# Designing a minibinder against a Bacillota thioredoxin

The target is a thioredoxin from Bacillota, a small redox protein with the classic WCGPC active-site motif.

Target sequence: MREITDKEFYELSKTDSVKLFDFWAPWCGPCKMLAPVLEEVSNELTNIEFYKLNVDENQEAASEYGVMSIPTLLIMKNGEVLAEKSGYLPKEALKEFLSKY

The starting design is a helical minibinder of 94 residues: DLIKELLKAEKKFEKAVKKLAGDDPEAKEALKELRKDVKELEKEYRGGSSKRKIRRISRRVRKKGTKIAKKYISGDGSEPAFRFLQLAYKVERQ

Predicted starting complex, target first:
């Protein structure tokens, strides 16, 4: 999955495709557990673009969009937040969550 | 009150670090130094110091907090760590 900056987040979130943004940090245990799940799902769902933001280095998007905990998945299209999901999810729950996009 | 929320979050962050690090003397020293910086930030923030001075202190708080989190935080300690660091960033951006 591509790691991006706050600047790239603002540019990518405005585009027409459905995008998932993973807000994470290196010290976050649940974030590390979710990472391989996201990688697997990203290879199976080609209609969704997957990105990650390290919140230690990129604090603006998390603050602006009211991210209250990590990991948090933010689903966006055309500058709009379609959904927000916090916490660890196993693969099948993540696929079900994303099925409506 | 942003600084009040930061102080509350700092206490929860320290509790999580102490639980995870136990009696590690480096952790105790790092938390003592962090606490000193947070108290300085409160004093300057409530005293109406310049935005530049408050930003400098809150950046130091955030950087020290990040180092502590990277070294000692795991599992369910992630939530109080994230909350504290996010509030320090909000004070920095004032």
């Amino acid at each position: 999955m591509r790691e991006i900056t706050d600047k790239e987040f603002y540019e990518l979130s405005k585009t027409d495709s459905v995008k998932l943004f993973d807000f994470w940090a290196p010290w976050c245990g649940p974030c590390k557990m979710l990472a391989p799940v996201l990688e697997e799902v990203s290879n199976e769902l080609t209609n969704i673009e997957f990105y990650k933001l390290n919140v230690d280095e990129n604090q603006e998007a998390a603050s602006e969009y009211g991210v209250m905990s990590i990991p948090t998945l933010l689903i966006m299209k055309n500058g709009e937040v379609l959904a927000e999901k916090s916490g660890y999810l196993p693969k099948e729950a993540l696929k079900e969550f994303l099925s409506k996009y | 009150d942003l600084i009040k929320e930061l102080l509350k979050a700092e206490k929860k962050f320290e509790k999580a670090v102490k639980k995870l690090a136990g009696d590690d003397p480096e952790a105790k020293e790092a938390l003592k130094e962090l606490r000193k910086d947070v108290k300085e930030l409160e004093k300057e923030y409530r005293g109406g110091s310049s935005k530049r001075k408050i930003r400098r202190i809150s950046r130091r708080v955030r950087k020290k907090g990040t180092k502590i989190a990277k070294k000692y935080i795991s599992g369910d300690g992630s939530e109080p760590a994230f909350r504290f660091l996010q509030l320090a960033y909000k004070v920095e951006r004032q």

The site on the target covers W27, C28, G29 and P30 of that motif, a loop carrying V55 and D56, a helical patch of Q59, E60, A62 and S63, and the loop from V67 to I70. The starting binder meets it mainly with helix 4, while A69 on helix 3 rests against target W27.

All structures and effects on binding here are predictions, not measurements, and may be mistaken. Mutations are always in the binder, and each design is built on and compared with the current lead, initially the starting design.

## The Q59 patch and the W27 face

Y89H, near the end of helix 4, ranks level with the current lead and is not kept. Tyrosine lies against target Q59 and S63, whereas histidine reaches only Q59. A smaller polar ring seems adequate here, even without the S63 contact.

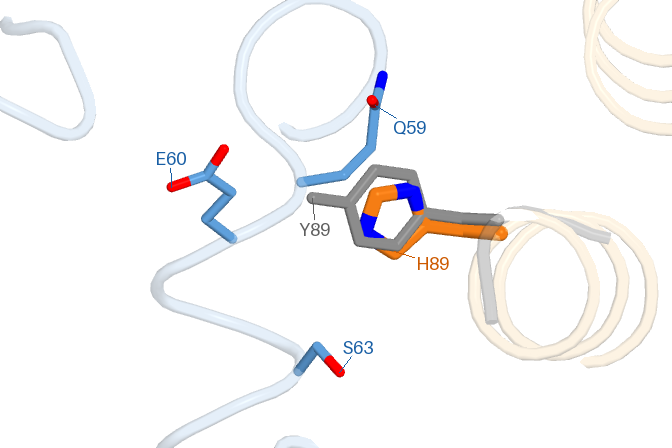
Y89H beside target Q59, E60 and S63, with the old side chain in gray, the new one in orange and target residues in blue, as in all close-ups. Here and below, any dashes link polar atoms that lie close in one sampled model; the text follows the consensus of the predictions, so the two can differ.

S78E, at the other end of helix 4, scores below the current lead. Serine sits against target W27 and C28; with glutamate, the complex has no reliable predicted arrangement. A likely cause is the cost of pressing a charge against a largely nonpolar surface.

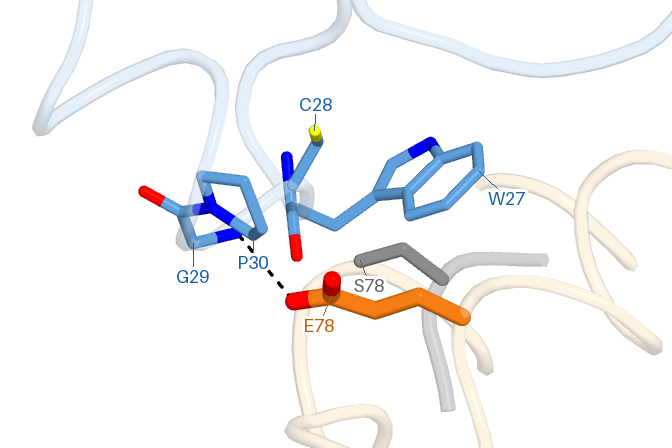
S78E with target W27, C28, G29 and P30.

A69E on helix 3 also ranks lower. Alanine touches target W27, and the glutamate design cannot be placed on the target with confidence. The longer, charged side chain may crowd the tryptophan ring, so the starting design remains the lead.

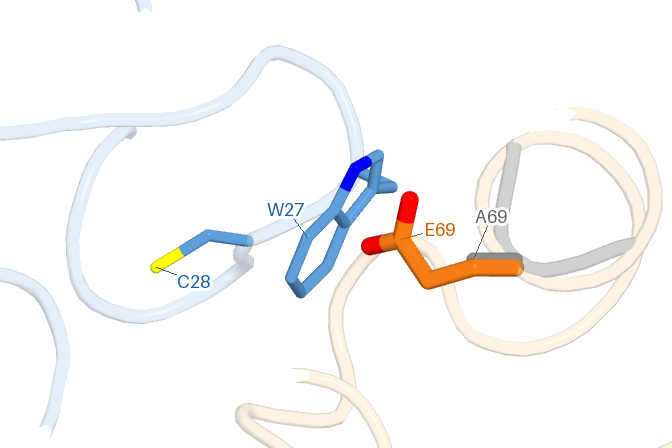
A69E, laid onto the earlier design's pose, with target W27 and C28.

## Helix 4 along the target's V67–I70 loop

E79N, L85I and Q86I together rank far higher, and this design becomes the current lead. Binder E79 has no stable target contact, but N79 lies against target S69 and hydrogen bonds to the backbone of I70. Position 85 stays on target W27. Q86 gives up a hydrogen bond to the target V67 backbone, and I86 instead fits against Q59, A62, S63 and M68.

Nearby, binder R83 and L87 come to touch target M68 and binder K90 bonds to the target S63 backbone, while the salt bridge from binder R93 to target E60 disappears. Wider packing and new backbone bonds plausibly explain the gain, though no single mutation can be credited.

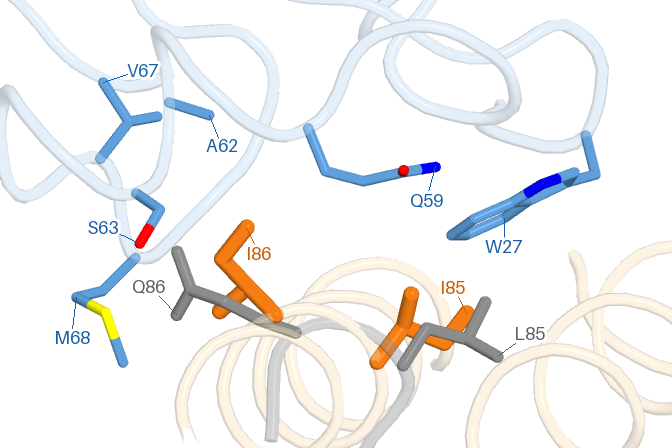
Q86I and L85I with target W27, Q59, A62, S63, V67 and M68.

Combining F82Y with Y89L gives a design that scores far below the current lead. Binder F82 nestles among target V55, V67, M68, S69 and I70, and Y89 covers target Q59, E60 and S63. The variant yields no trustworthy model of the complex. An added hydroxyl may fit poorly in the nonpolar pocket around position 82, but losing the ring at 89 could also matter.

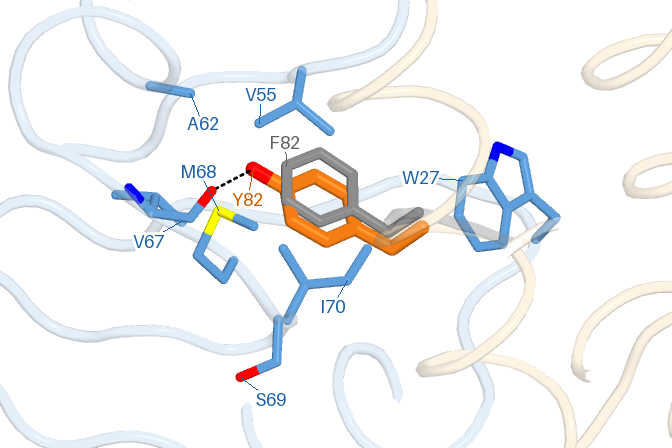
F82Y with target W27, V55, A62 and the V67–I70 loop.

## The active-site motif and the binder's periphery

S78I ranks higher and is carried forward. In the lead it is built on, serine touches only target C28, whereas isoleucine spans W27, C28, P30 and I70. Binder Y89 also gains a hydrogen bond to target E60, and binder I85 leaves W27. A branched hydrocarbon probably suits this nonpolar surface, which fits the poor result with glutamate.

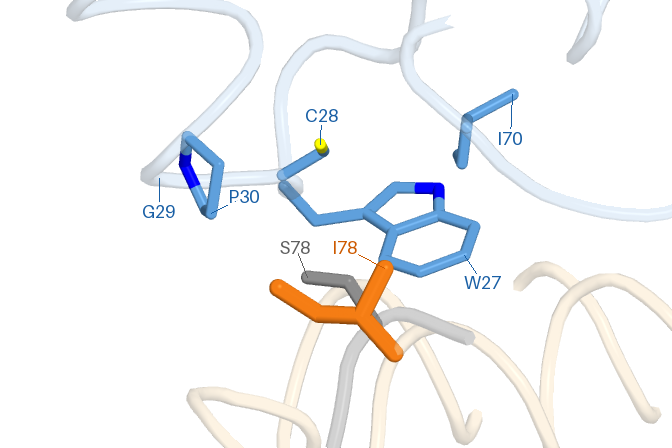
S78I with target W27, C28, G29, P30 and I70.

With E26D, T66P and D76E, the ranking is essentially unchanged and the lead stays. Positions 26, on helix 2, and 76, in a loop, have no lasting target contact before or after. Proline at 66, on helix 3, touches target D56 as threonine does. Binder I85 gains target W27 and Q59, but binder R62 leaves target Q59, binder K70 loses a salt bridge to target D56, and binder N79 loses its backbone hydrogen bond. These shifts may offset one another.

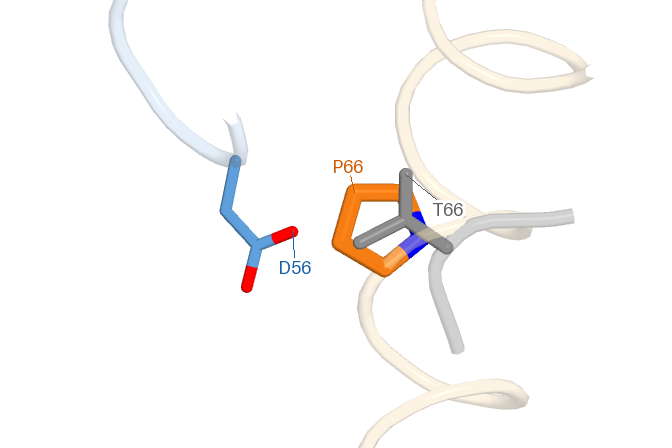
T66P beside target D56.

D76E alone likewise scores on a par with the current lead and is not adopted. Neither acid engages the target, so an extra methylene in this loop appears to matter little.

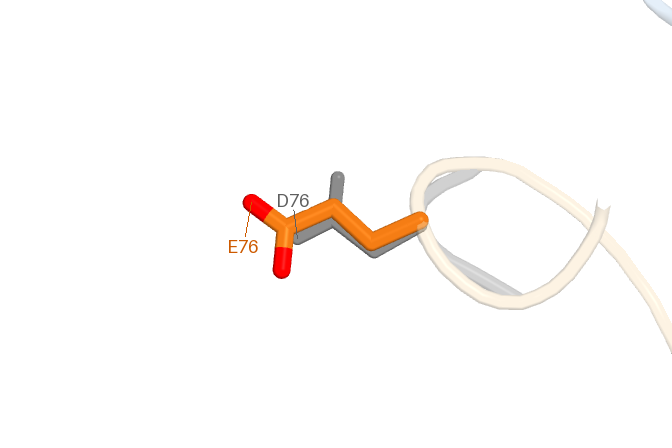
D76E, with no target residue close enough to be drawn.

## The V55 pocket, M68 and the helical patch

F82K ranks far lower. Phenylalanine fills the pocket between target V55 and the V67–I70 loop, and with lysine no dependable binding mode emerges. Lysine lacks the flat ring and would bring a charge into nonpolar surroundings, either of which could explain the drop.

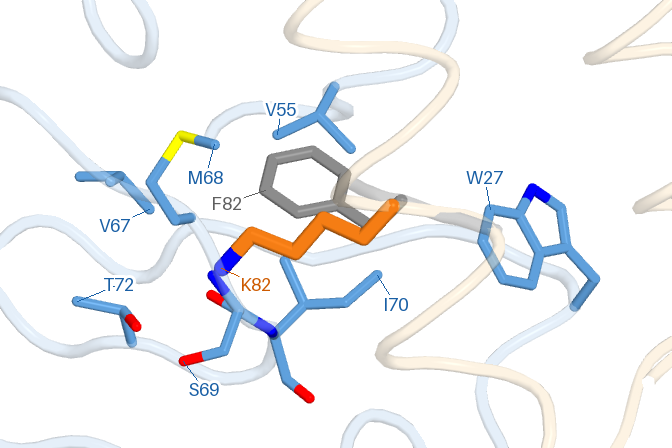
F82K, laid onto the earlier design's pose, with target W27, V55, V67–I70 and T72.

The pair E26D and L87A scores above the current lead and replaces it. Position 26 still makes no regular contact with the target. Binder L87 touches target M68 and alanine does not, but binder R83 now hydrogen bonds to the M68 backbone. Binder K70 loses its salt bridge to target D56, and binder Y89 and K90 leave target S63. Trimming the leucine may let the arginine settle against the loop, although the two mutations are not tested separately.

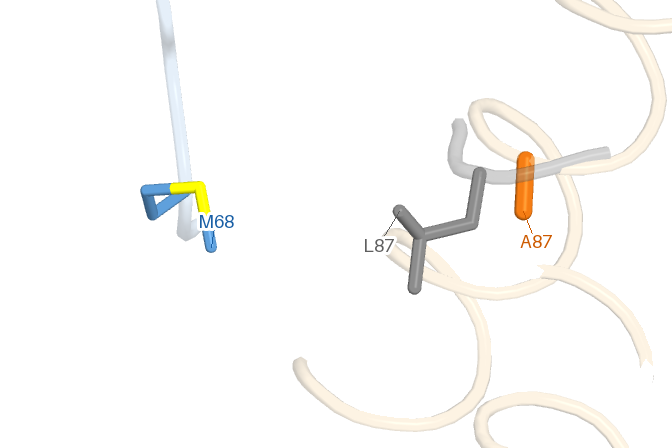
L87A beside target M68.

A design with K70P, A81R and F82V falls far below the current lead. On helix 3, binder K70 touches target W27 and proline does not. R81 keeps alanine's contact with W27 and adds a salt bridge to target D56. V82 reaches only target I70, giving up the rest of the pocket. Binder A69 also leaves W27, and binder Y89 and R93 lose their bonds to target E60. The emptied pocket is a plausible cause, but proline could also distort helix 3; the new salt bridge does not rescue the combination.

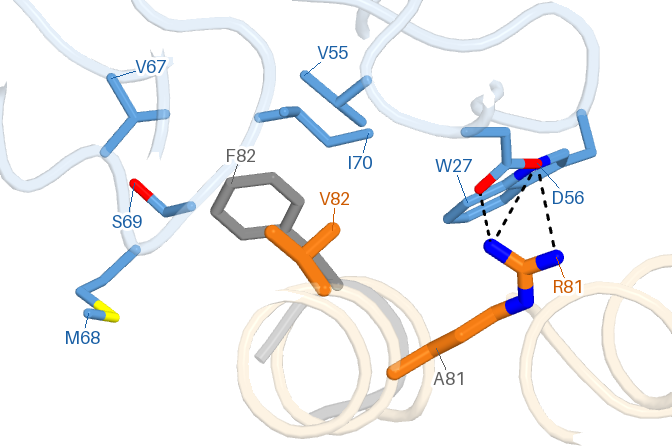
F82V and A81R with target W27, V55, D56 and V67–I70.

I86F ranks far lower. In the current lead, isoleucine lies against target Q59 and S63. Phenylalanine keeps both and adds A62, while binder R62 loses target Q59. The contacts do not readily explain so large a drop, though the ring may be too bulky for this spot.

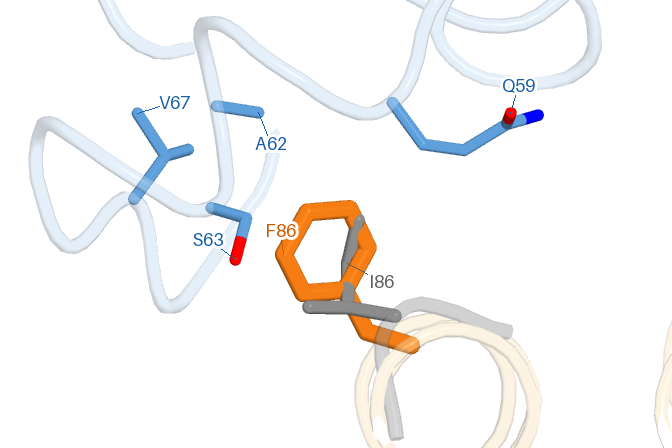
I86F with target Q59, A62, S63 and V67.

R83Y, too, scores far below the current lead. Arginine rests on target M68 and donates a hydrogen bond to its backbone, whereas tyrosine makes no persistent target contact. Binder Y89 regains target S63, but the long, flexible donor at 83 seems to matter more.

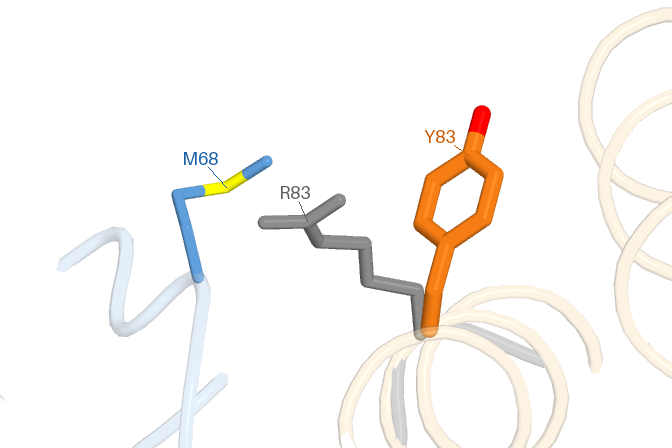
R83Y beside target M68.

Y89R produces a design that ranks far lower. Tyrosine packs against target Q59 and E60 and hydrogen bonds to E60. Arginine keeps Q59 and forms a salt bridge with E60, which looks attractive, but exposed salt bridges often contribute little. Since histidine is tolerated in the starting design, a ring may be what this position needs.

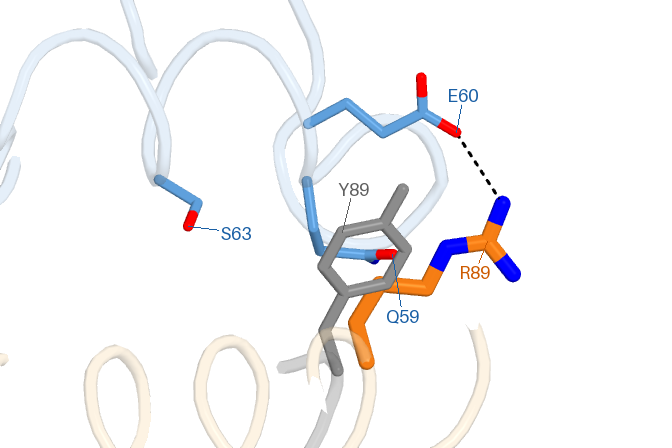
Y89R with target Q59, E60 and S63.

## The W27 face and the D56 loop

I78D scores far below the current lead. Aspartate keeps target W27 and C28 and hydrogen bonds to the G29 backbone, but loses isoleucine's reach to P30 and I70. Among other shifts, binder K70 leaves target W27 and binder R83 stops packing against target M68. As with glutamate, a charge seems a poor substitute for nonpolar coverage.

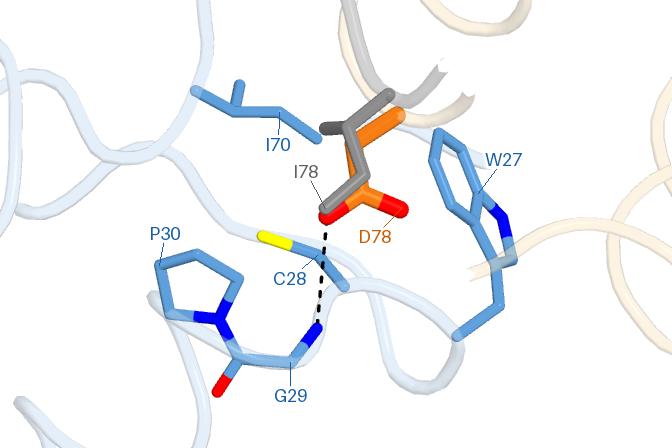
I78D with target W27, C28, G29, P30 and I70.

T66I, K67R and I78A jointly rank lower. Position 66 stays on target D56, and position 67, also on helix 3, has no consistent contact either way. A78 retains target W27 and C28 but falls short of P30 and I70, and binder Y89 and R93 lose their bonds to target E60. Reduced coverage at 78 would match the other results there, though the helix 3 mutations may contribute.

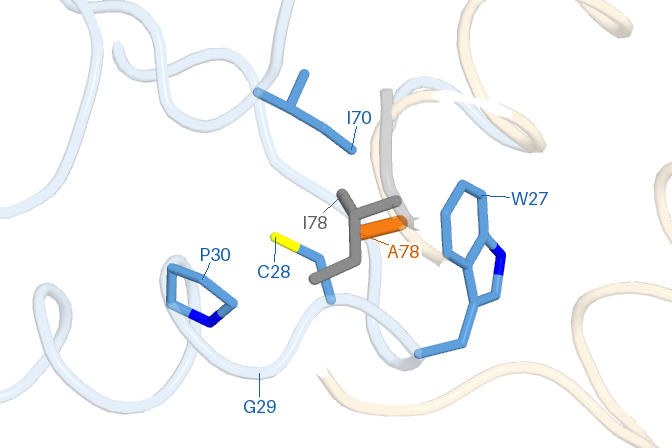
I78A with target W27, C28, G29, P30 and I70.

T66P on its own ranks higher and becomes the lead. Proline touches target D56 just as threonine does. Binder F82 gains target A62 and binder Y89 gains target S63, while the bonds from Y89 and R93 to target E60 are lost. Proline may subtly reposition helix 3, but the contacts leave the cause uncertain. The earlier design containing T66P, with other mutations and a different lead, shows no such gain, so the benefit may depend on context.

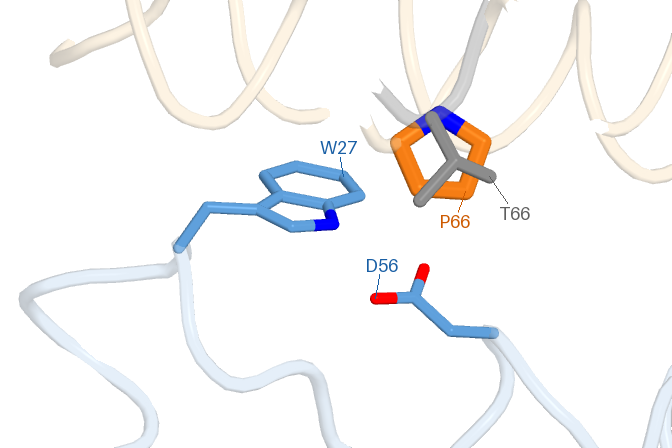
T66P with target W27 and D56.

## The complete interface

This last design is the best overall. It carries E26D, T66P, S78I, E79N, L85I, Q86I and L87A, ranks far above the start, and has a confidently predicted interface.

Final sequence: DLIKELLKAEKKFEKAVKKLAGDDPDAKEALKELRKDVKELEKEYRGGSSKRKIRRISRRVRKKGPKIAKKYISGDGINPAFRFIIAAYKVERQ

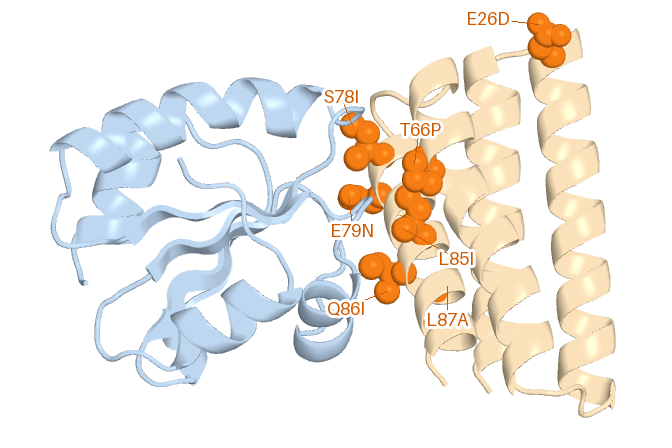
The whole final complex, with the target in pale blue, the binder in pale orange and side chains that differ from the start as orange spheres.

The predictions favor a binder that lays helix 4 across the site with two hydrophobic anchors: phenylalanine at 82, in the pocket by target V55 and V67–I70, and isoleucine at 78, over target W27, C28, P30 and I70. Beside them, binder N79 and R83 hydrogen bond to the target backbone at I70 and M68, with the evidence for N79 coming only from a combined design.

Against the target's Q59–S63 patch, the models prefer isoleucine to phenylalanine at 86 and a ring to arginine at 89. Small residues at binder 69 and 81 sit against target W27, joined by binder I73. Proline at 66 and alanine at 87 are favored in this particular background.

The predictions argue against acids at 69 or 78, lysine at 82 and tyrosine at 83. New salt bridges do not rescue the designs that form them, and bonds to target E60 appear dispensable. Well-fitted nonpolar packing, supported by hydrogen bonds to the target's backbone, is what the models reward most consistently.